The target was a bacterial DUF503 domain-containing protein.

Target sequence: MTIGLLEVKIKIDNSHSLKEKRMILRSLKERLRNKFNIAISEVGEQDKWQISQLCLVSVNTDKRFLNSLLCKIMEFIQNFPQIEVIDYHTEFI

Starting nanobody (the binder), numbered sequentially rather than by an antibody scheme: QVQLQESGGGLVQPGGSLRLSCAASGSISIRRMAGWYRQPPGKQREWVATIMGEGGTDYADSVKGRFAISRDNAKNTVYLQMNDLKPEDTAVYYCNALQRGSKSWGQGTQVTVSS

Folding the sequences together gives this model.
């Protein structure tokens, strides 16, 4: 059994309010949960309206599957409207 | 200012091979995350392959087993080895890497697979 962990720091481009940031983040998290078998939460930078730190995890017996999953998630986030990936970290536990 | 430059495209017959190169310069680094995308004629740009900082790779189902993404950190260059090319692989191919600021696409490199 392996746990795939992804931490990602993102910038929300051209957000003009905290409400707009929250809407974009909610949409991102909902789309990720619907498309991928993950648990995801905002884990930092809540006090900044253009930056967020996200953490997600998934469990599988196949590390190759988890590696493919994390690649697909990163591609999804990097191409999400108004989102810029600042940095990321992956870990297999 | 162009900081990602694709090359290596051309005209090949079905079953042929090409190796694409993506040279990064300036402030862009391919050491973390880089990928290849393509835009077939009259269609939207689609994902092809990704390489992660730790070396993990993934591919679109349509190219899995035929294409291989790799990277040379010393040359700041990402490659796409394309084997067993098919007419449906005809597209302009673009690379990208994790970067800050406004994301822009380069000119791309044309790959045409035709009899």
């Amino acid at each position: 059994m392996t746990i795939g962990l992804l931490e990602v720091k993102i910038k929300i481009d051209n957000s003009h309010s905290l409400k707009e940031k929250r809407m974009i983040l909610r949409s991102l998290k909902e789309r990720l949960r619907n498309k991928f078998n993950i648990a995801i939460s905002e884990v930092g930078e809540q006090d900044k309206w253009q930056i967020s730190q996200l953490c997600l995890v998934s469990v599988n017996t196949d590390k190759r599957f988890l590696n493919s999953l994390l690649c697909k998630i990163m591609e999804f986030i990097q191409n999400f409207p108004q989102i810029e990936v600042i940095d990321y970290h992956t870990e297999f536990i | 200012q162009v900081q990602l430059q694709e090359s290596g495209g051309g005209l090949v017959q079905p079953g042929g091979s090409l190796r694409l190169s993506c040279a990064a310069s300036g402030s862009i680094s391919i050491r973390r995350m880089a990928g290849w995308y393509r835009q077939p004629p009259g269609k939207q740009r689609e994902w092809v392959a990704t390489i992660m900082g730790e070396g993990g790779t993934d591919y679109a189902d349509s190219v899995k087993g035929r294409f291989a993404i790799s990277r040379d950190n010393a040359k700041n260059t990402v490659y796409l080895q394309m084997n067993d090319l098919k007419p449906e692989d005809t597209a302009v191919y673009y690379c990208n890497a994790l970067q800050r600021g406004s994301k822009s696409w380069g000119q791309g490199t044309q790959v045409t697979v035709s009899s």

Every structure and outcome described here was predicted by computation, and none was measured.

The first candidate carried Met52Leu and Gly56Ala, both in CDR2, and came out far ahead of the starting nanobody in the prediction. Met52 had rested against the target's Cys71, Met74 and Tyr88. Leucine kept those partners and also reached Leu70, which suggested that its branched side chain fitted this hydrophobic patch well. Gly56 had only grazed the target, whereas alanine, with its added methyl group, settled against target Asn67. Elsewhere, binder Glu54 gained a hydrogen bond to target Tyr88, and binder Lys103 bonded to the backbone of target Gln78 and Ile83, while binder Met33 and Leu98 drew away from Tyr88. Neither substitution could be credited alone, and both were carried forward as the working design.

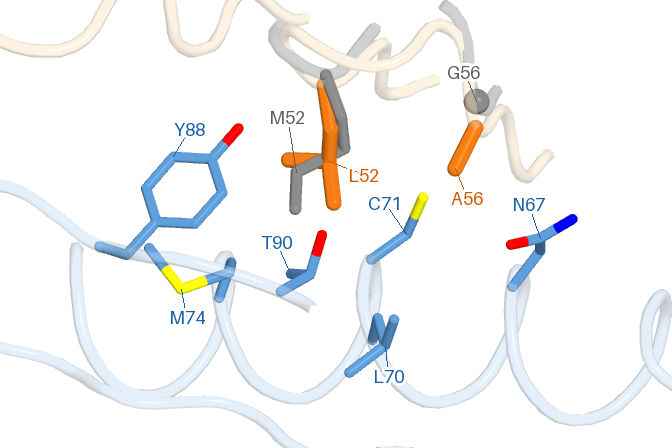
Met52Leu and Gly56Ala, with old side chains in gray, new ones in orange and target residues, including Asn67, Leu70, Cys71, Met74 and Tyr88, in blue. Dashes in these pictures mark polar contacts in a single prediction; the description keeps to bonds found in a majority of the models.

Ile30Lys and Arg31Gly, in CDR1, were together predicted to destabilize the complex greatly. Neither original residue had held a steady contact, and Lys30 found none either. The backbone of Gly31 formed a hydrogen bond to target Tyr88, as did that of binder Met33, but binder Arg32 lost its hydrogen bonds and packing there. The loop had apparently rearranged at the expense of Arg32. The working design stayed as it was.

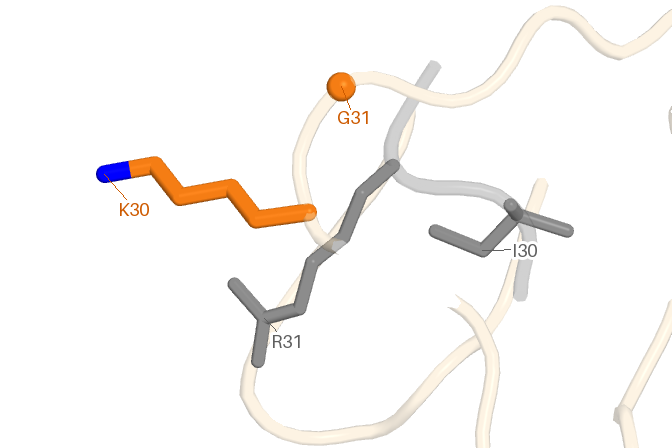
Ile30Lys and Arg31Gly, with the old binder laid onto the new pose and no target residue near enough to draw.

With Gly35Ser, Leu52Gly, Glu54Asp and Leu98Phe, spread across the three CDRs, the modelled interface deteriorated severely. No reliable pose emerged, so only the old contacts offered clues. Glycine at position 52 removed the side chain that had filled the hydrophobic patch, and aspartate shortened the reach of position 54 toward target Tyr88 and Thr90. Serine and phenylalanine added bulk near target Glu75 and Val85, respectively. Any of these could have contributed, and none was kept.

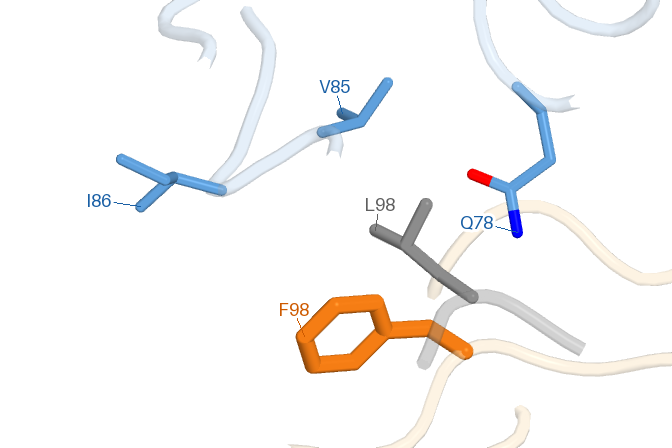
Leu98Phe near target Gln78, Val85 and Ile86, with the variant laid onto the earlier pose.

Thr57Val, in CDR2, left the prediction essentially unchanged and was not adopted. Threonine had only brushed target Cys71, and the similarly shaped valine brushed Ser68 and Cys71. Exchanging a hydroxyl for a methyl group seemed to matter little where the side chain was so loosely engaged.

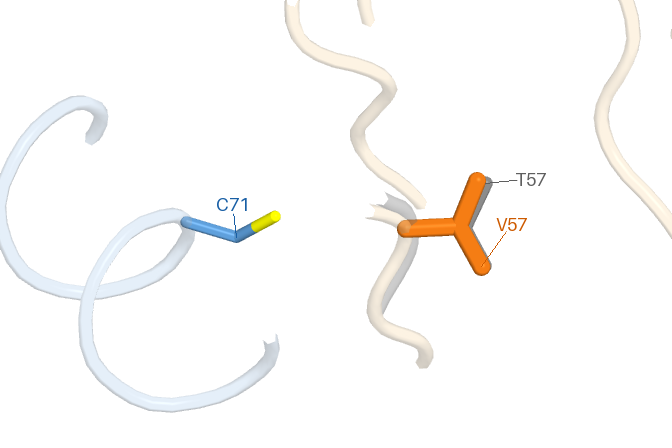
Thr57Val beside target Cys71.

Met33Thr, in CDR1, was computed to be highly unfavorable. Methionine had lain against Met74 and Glu75 on the target's helix, and with threonine the nanobody could not be placed with confidence. A short, polar, branched side chain probably could not span the distance that the long, flexible methionine had covered. Because this substitution came alone, it pointed directly to the importance of Met33, which was retained.

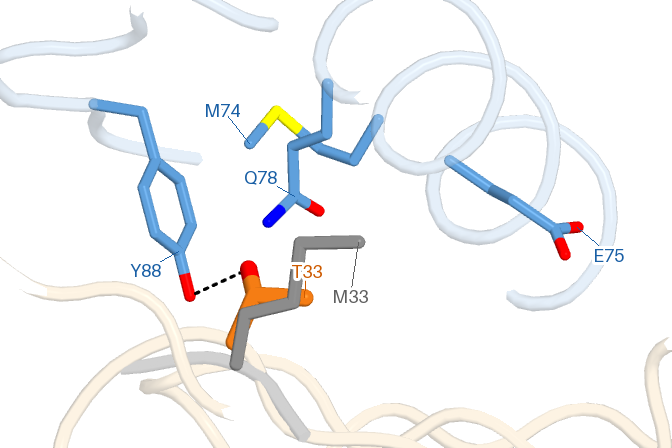
Met33Thr with target Met74, Glu75, Gln78 and Tyr88.

A candidate combining Glu54Gln and Asp58Thr in CDR2 with Leu98Ser and Gly101Met in CDR3 came out far behind in the prediction. Its pose was too uncertain to interpret. Binder Asp58 had formed a salt bridge with target Lys72 and a hydrogen bond to Ser68, and neutral threonine could not supply that charge. Serine offered less hydrophobic surface to target Val85, and methionine added a side chain where the glycine backbone had bonded to target Glu84. These possible costs could not be separated, and the candidate was dropped.

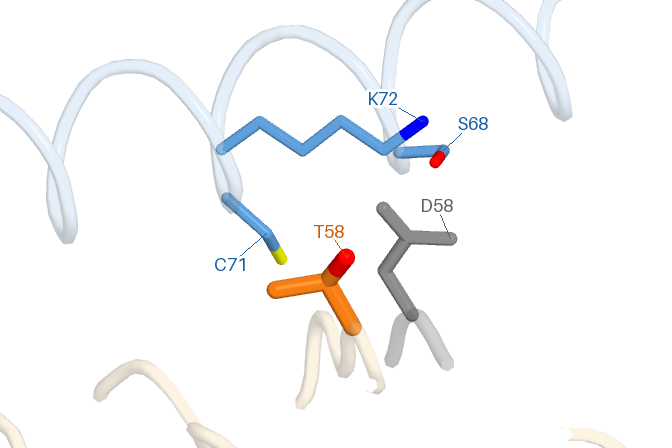
Asp58Thr with target Ser68, Cys71 and Lys72.

Ile30Lys on its own was predicted to destabilize the complex strongly. Neither isoleucine nor lysine touched the target steadily, so the effect appeared to be indirect. Binder Arg32 lost its salt bridge with target Asp87 and its hydrogen bonds to Tyr88, while the backbone of binder Arg31 bonded to Tyr88 instead. A residue without contacts of its own could evidently influence how its neighbors were presented. The working design was unchanged.

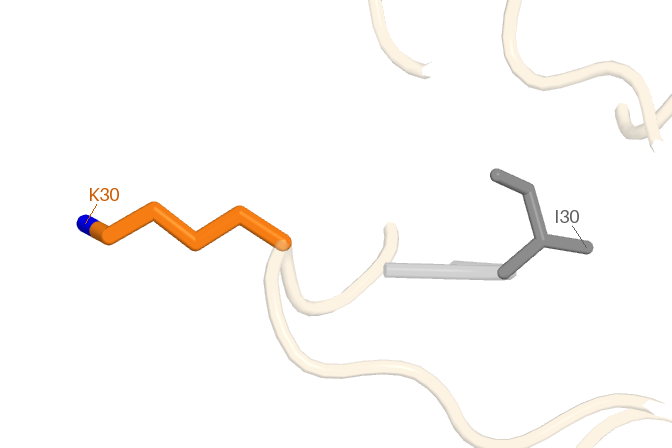
Ile30Lys, with the old binder laid onto the new pose and no target residue within drawing range.

Glu54Gln alone came out about level with the working design in the prediction. Glutamate had hydrogen-bonded to target Tyr88 and Thr90, whereas glutamine made no lasting contact. Those bonds may have contributed little overall, as often happens when polar groups can bond to water instead. The substitution was not taken up.

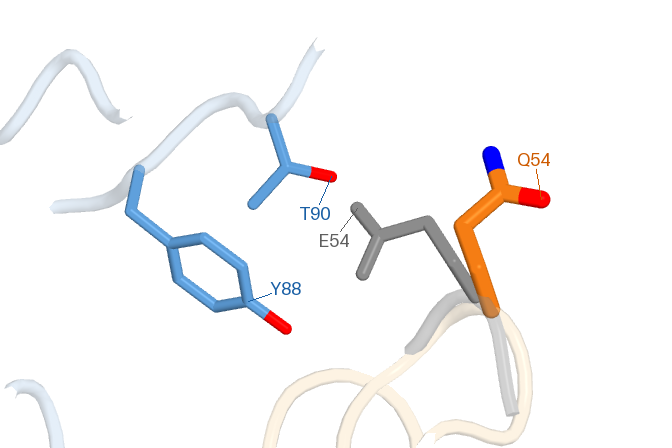
Glu54Gln with target Tyr88 and Thr90.

Pairing Leu52Lys with Leu98Phe made the modelled interface deteriorate sharply, and no dependable pose was found. Lysine would have brought a charge among target Leu70, Cys71, Met74 and Tyr88, with no acidic partner in that patch. This was a plausible cause, although the larger phenylalanine might also have crowded target Val85. Both were discarded.

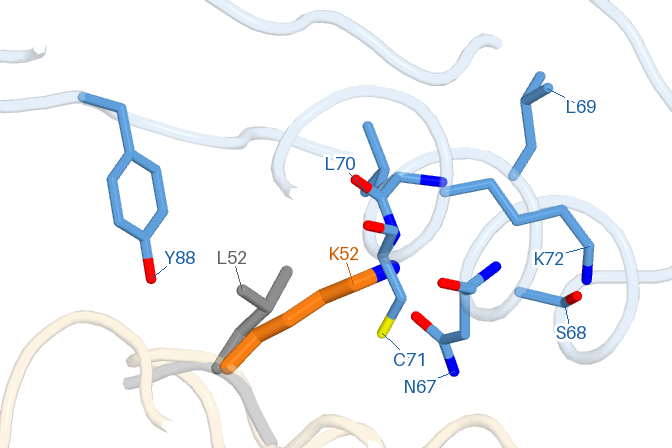
Leu52Lys laid onto the earlier pose, near target residues including Leu70, Cys71 and Tyr88.

Ile30Ser, Arg32Leu and Met33Thr in CDR1, together with Gln99Glu in CDR3, were computed to be very unfavorable. The candidate had no trustworthy pose and was set aside. Met33Thr had already been damaging alone and might have been sufficient here. In addition, leucine removed the charge that had paired with target Asp87, and the new glutamate put a negative charge at a position that had skimmed target Glu84.

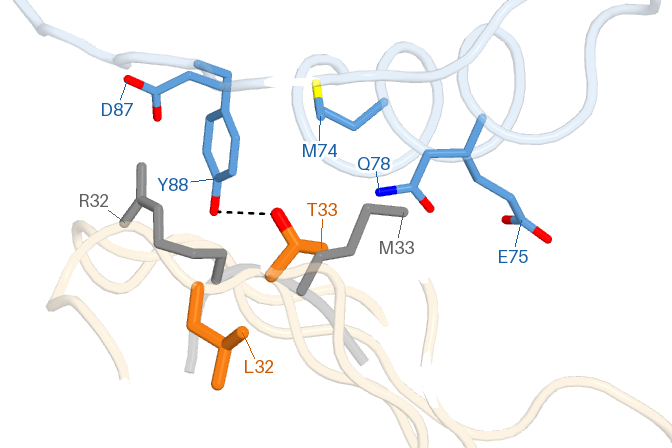
Arg32Leu and Met33Thr with target Met74, Glu75, Gln78, Asp87 and Tyr88.

The candidate with Gly35Lys in CDR1 and Asp58Glu in CDR2 fell far behind in the prediction. Gly35 had sat just within reach of target Glu75, so lysine might have looked like a natural partner, but there may have been no room for it. Glutamate preserved the charge at position 58, though its extra length could have upset the fit against target Ser68, Cys71 and Lys72. Without a reliable pose, neither idea could be checked, and the working design stood.

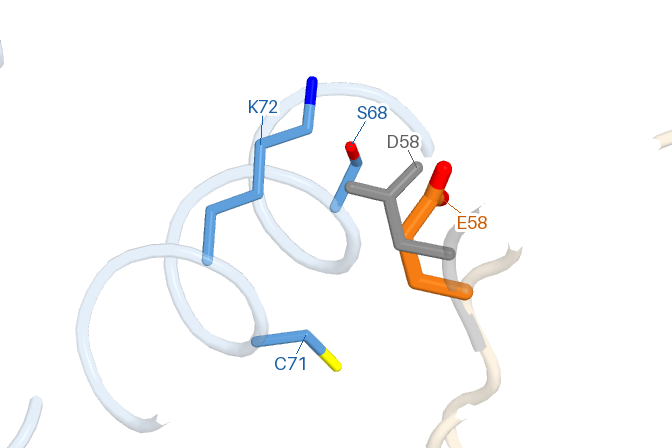
Asp58Glu with target Ser68, Cys71 and Lys72.

Thr57Asp was computed to be roughly neutral. Like threonine, aspartate made only glancing contact with target Cys71, and its charge found no partner in this pose. Position 57 had now tolerated both a hydrophobic and an acidic replacement, consistent with a place on the rim of the interface. The working design did not change.

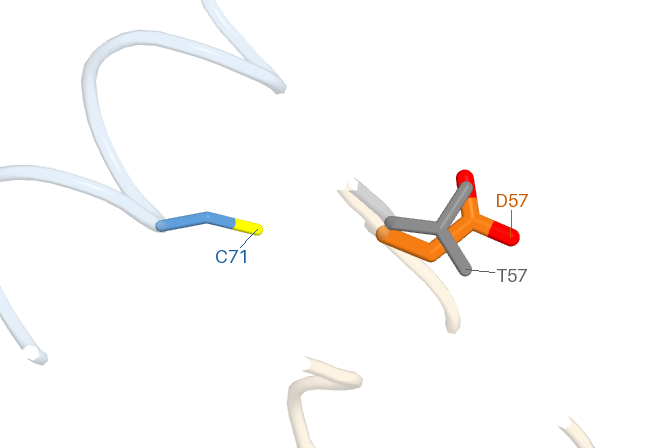
Thr57Asp beside target Cys71.

Arg32Leu with Glu54Gln was predicted to destabilize the complex by a wide margin. Leu32 kept a backbone hydrogen bond to target Tyr88 but lost the arginine's other contacts there, along with the salt bridge to Asp87. Gln54 still bonded to target Thr90. Farther away, binder Tyr37 and Arg100 lost their packing against target Glu75 and Ile86, respectively. Since Glu54Gln alone had been neutral, removing the arginine was the likelier cause, and the pair was rejected.

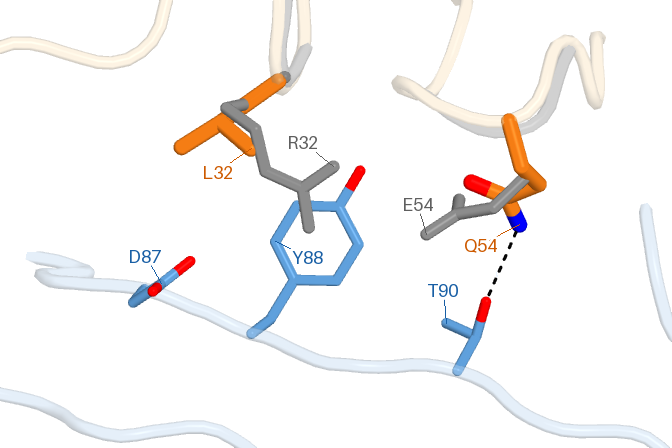
Arg32Leu and Glu54Gln with target Asp87, Tyr88 and Thr90.

When Met33Thr was combined with Gly53Arg in CDR2, the modelled interface deteriorated greatly. No convincing pose remained, just as with Met33Thr alone. Losing the methionine's contact with target Met74 and Glu75 could have accounted for the whole result, so this candidate said little about the arginine. It was not carried forward.

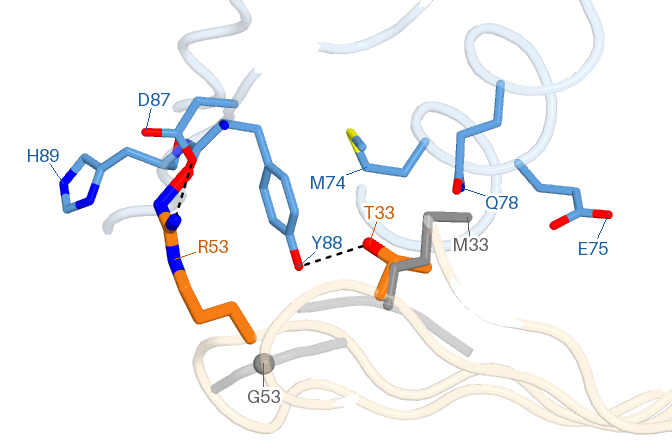
Met33Thr and Gly53Arg near target residues including Met74, Glu75, Asp87 and Tyr88.

Gly53Arg by itself came out ahead in the prediction. Glycine had offered only a backbone hydrogen bond to target Tyr88. Arginine preserved it, added a hydrogen bond to the backbone of Tyr88 and formed a salt bridge with target Asp87. Nearby, binder Arg32 gave up part of its hold on Tyr88 and bonded to the backbone of target Ile86, while binder Glu54 left Tyr88 and pressed against Thr90. A long, positively charged hydrogen-bond donor appeared well suited to this strand, with its acidic side chain and accessible backbone. Gly53Arg joined the working design.

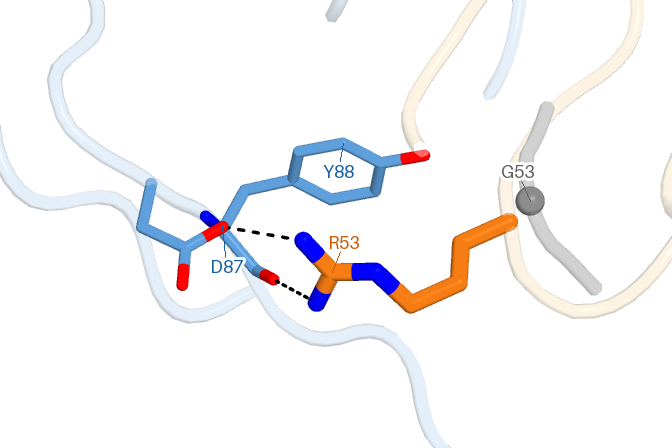
Gly53Arg with target Asp87 and Tyr88.

Ile30Lys, Arg31Gly, Glu54Gln and Thr57Asp were then introduced together and computed to be favorable. The pose shifted, and positions that had been idle became engaged. Lys30 lay against target Asp87, and the backbone of Gly31 hydrogen-bonded to target Gln78 and to the backbone of Ile86. Gln54 maintained the hydrogen bonds to target Thr90 and leaned on His89. Asp57 formed a salt bridge with target Arg64 and used its backbone to bond to Arg64 and Asn67. In exchange, binder Arg32 lost its links to target Ile86 and Asp87, and binder Tyr37 lost its hydrogen bond to Glu75.

All four substitutions entered the working design, although they had earlier appeared only in neutral or strongly unfavorable candidates. One possible explanation was that binder Arg53 now held target Asp87 and Tyr88, freeing CDR1 to rearrange. No candidate isolated the source of the gain.

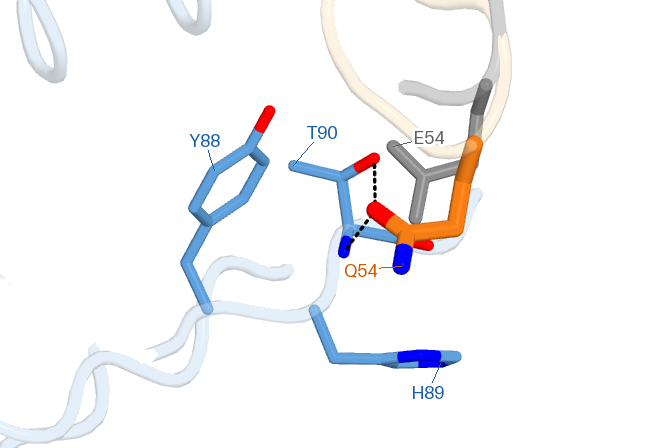
Glu54Gln with target Tyr88, His89 and Thr90.

Gly31Arg and Leu52Arg together came out far behind that working design in the prediction. The nanobody adopted a different pose, in which Arg31 had no steady contact and the glycine's bonds to target Gln78 and Ile86 were gone. Arg52 left the hydrophobic patch to pair with target Asp87 and bond to the backbone of Tyr88. The new salt bridge apparently could not make up for what was lost, and neither substitution was kept.

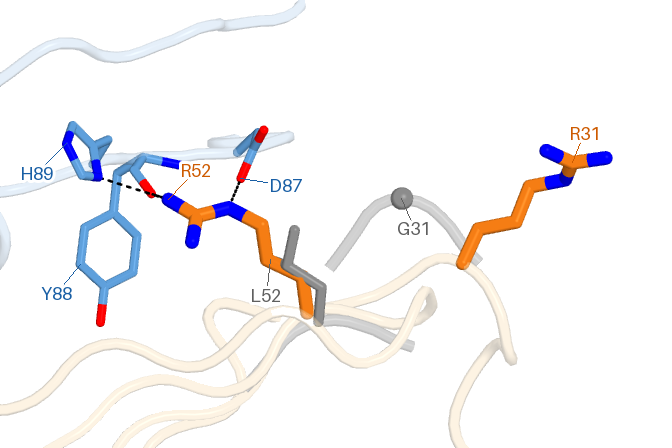
Gly31Arg and Leu52Arg with target Asp87, Tyr88 and His89, the old binder laid onto the new pose.

Thr50Arg and Leu52Phe, both in CDR2, were predicted to destabilize the complex severely. Thr50 had rested on target Cys71, which binder Leu52 also touched. Enlarging both side chains may have overfilled that space, and arginine also brought a charge to a largely nonpolar surface. No credible pose was available to distinguish these effects, and the pair was discarded.

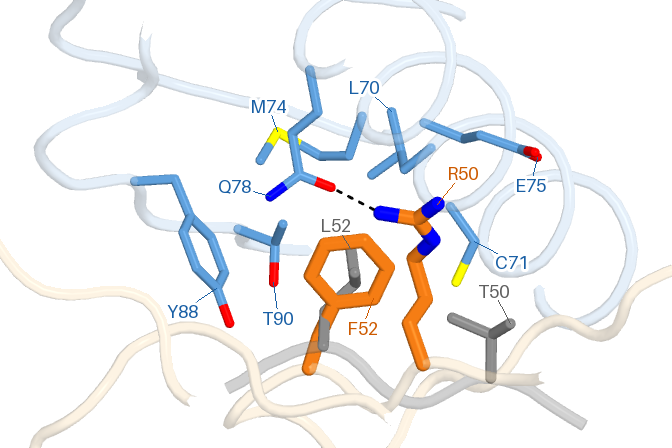
Thr50Arg and Leu52Phe near target residues including Leu70, Cys71, Met74, Glu75 and Tyr88.

The best design overall carried Ile30Lys, Arg31Gly, Met52Leu, Gly53Arg, Glu54Gln, Gly56Ala and Thr57Asp. It came out far ahead of the starting nanobody in the prediction, with a confidently modelled interface.

Final sequence: QVQLQESGGGLVQPGGSLRLSCAASGSISKGRMAGWYRQPPGKQREWVATILRQGADDYADSVKGRFAISRDNAKNTVYLQMNDLKPEDTAVYYCNALQRGSKSWGQGTQVTVSS

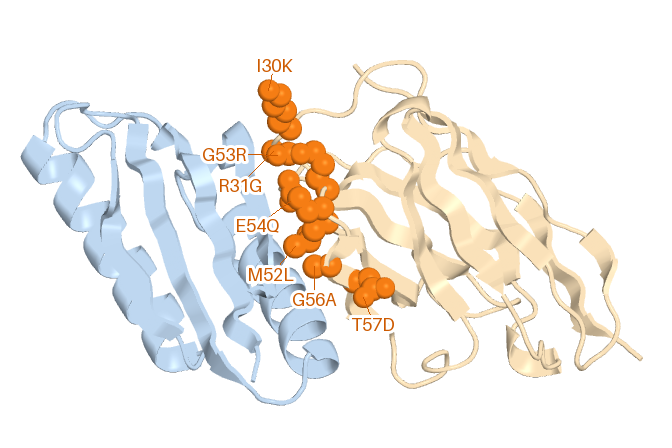
The whole final complex, with the target in pale blue, the binder in pale orange and side chains that differ from the start as orange spheres.

The predictions favored a binder that used CDR1 and CDR2 to cover both the target's helix and the neighboring strand. At the center, they favored hydrophobic side chains of suitable length: leucine at position 52 against target Leu70, Cys71, Met74 and Tyr88, and methionine at 33 against Met74 and Glu75. Small residues flanked this core, with binder Thr50 on target Cys71 and binder Ala56 on Asn67 and Phe92.

Around the core, the favored design matched the target's charges. Binder Arg53 paired with target Asp87, while binder Asp57 and Asp58 paired with target Arg64 and Lys72. Hydrogen bonds from binder Gly31, Arg32, Arg53 and Gln54 ran along the strand at Ile86, Tyr88 and Thr90, with positions 54 and 57 the most tolerant of single substitutions.

The predictions disfavored threonine at position 33 and, in the combinations tried, glycine, a positive charge or an aromatic ring at 52. Candidates that altered binder Gly35, Thr50, Asp58 or Leu98 also fell far behind, though those changes were never isolated. Disturbing binder positions 30 to 32 was unfavorable before Arg53 was present, and Lys30 and Gly31 were favored only in the company of Arg53, Gln54 and Asp57.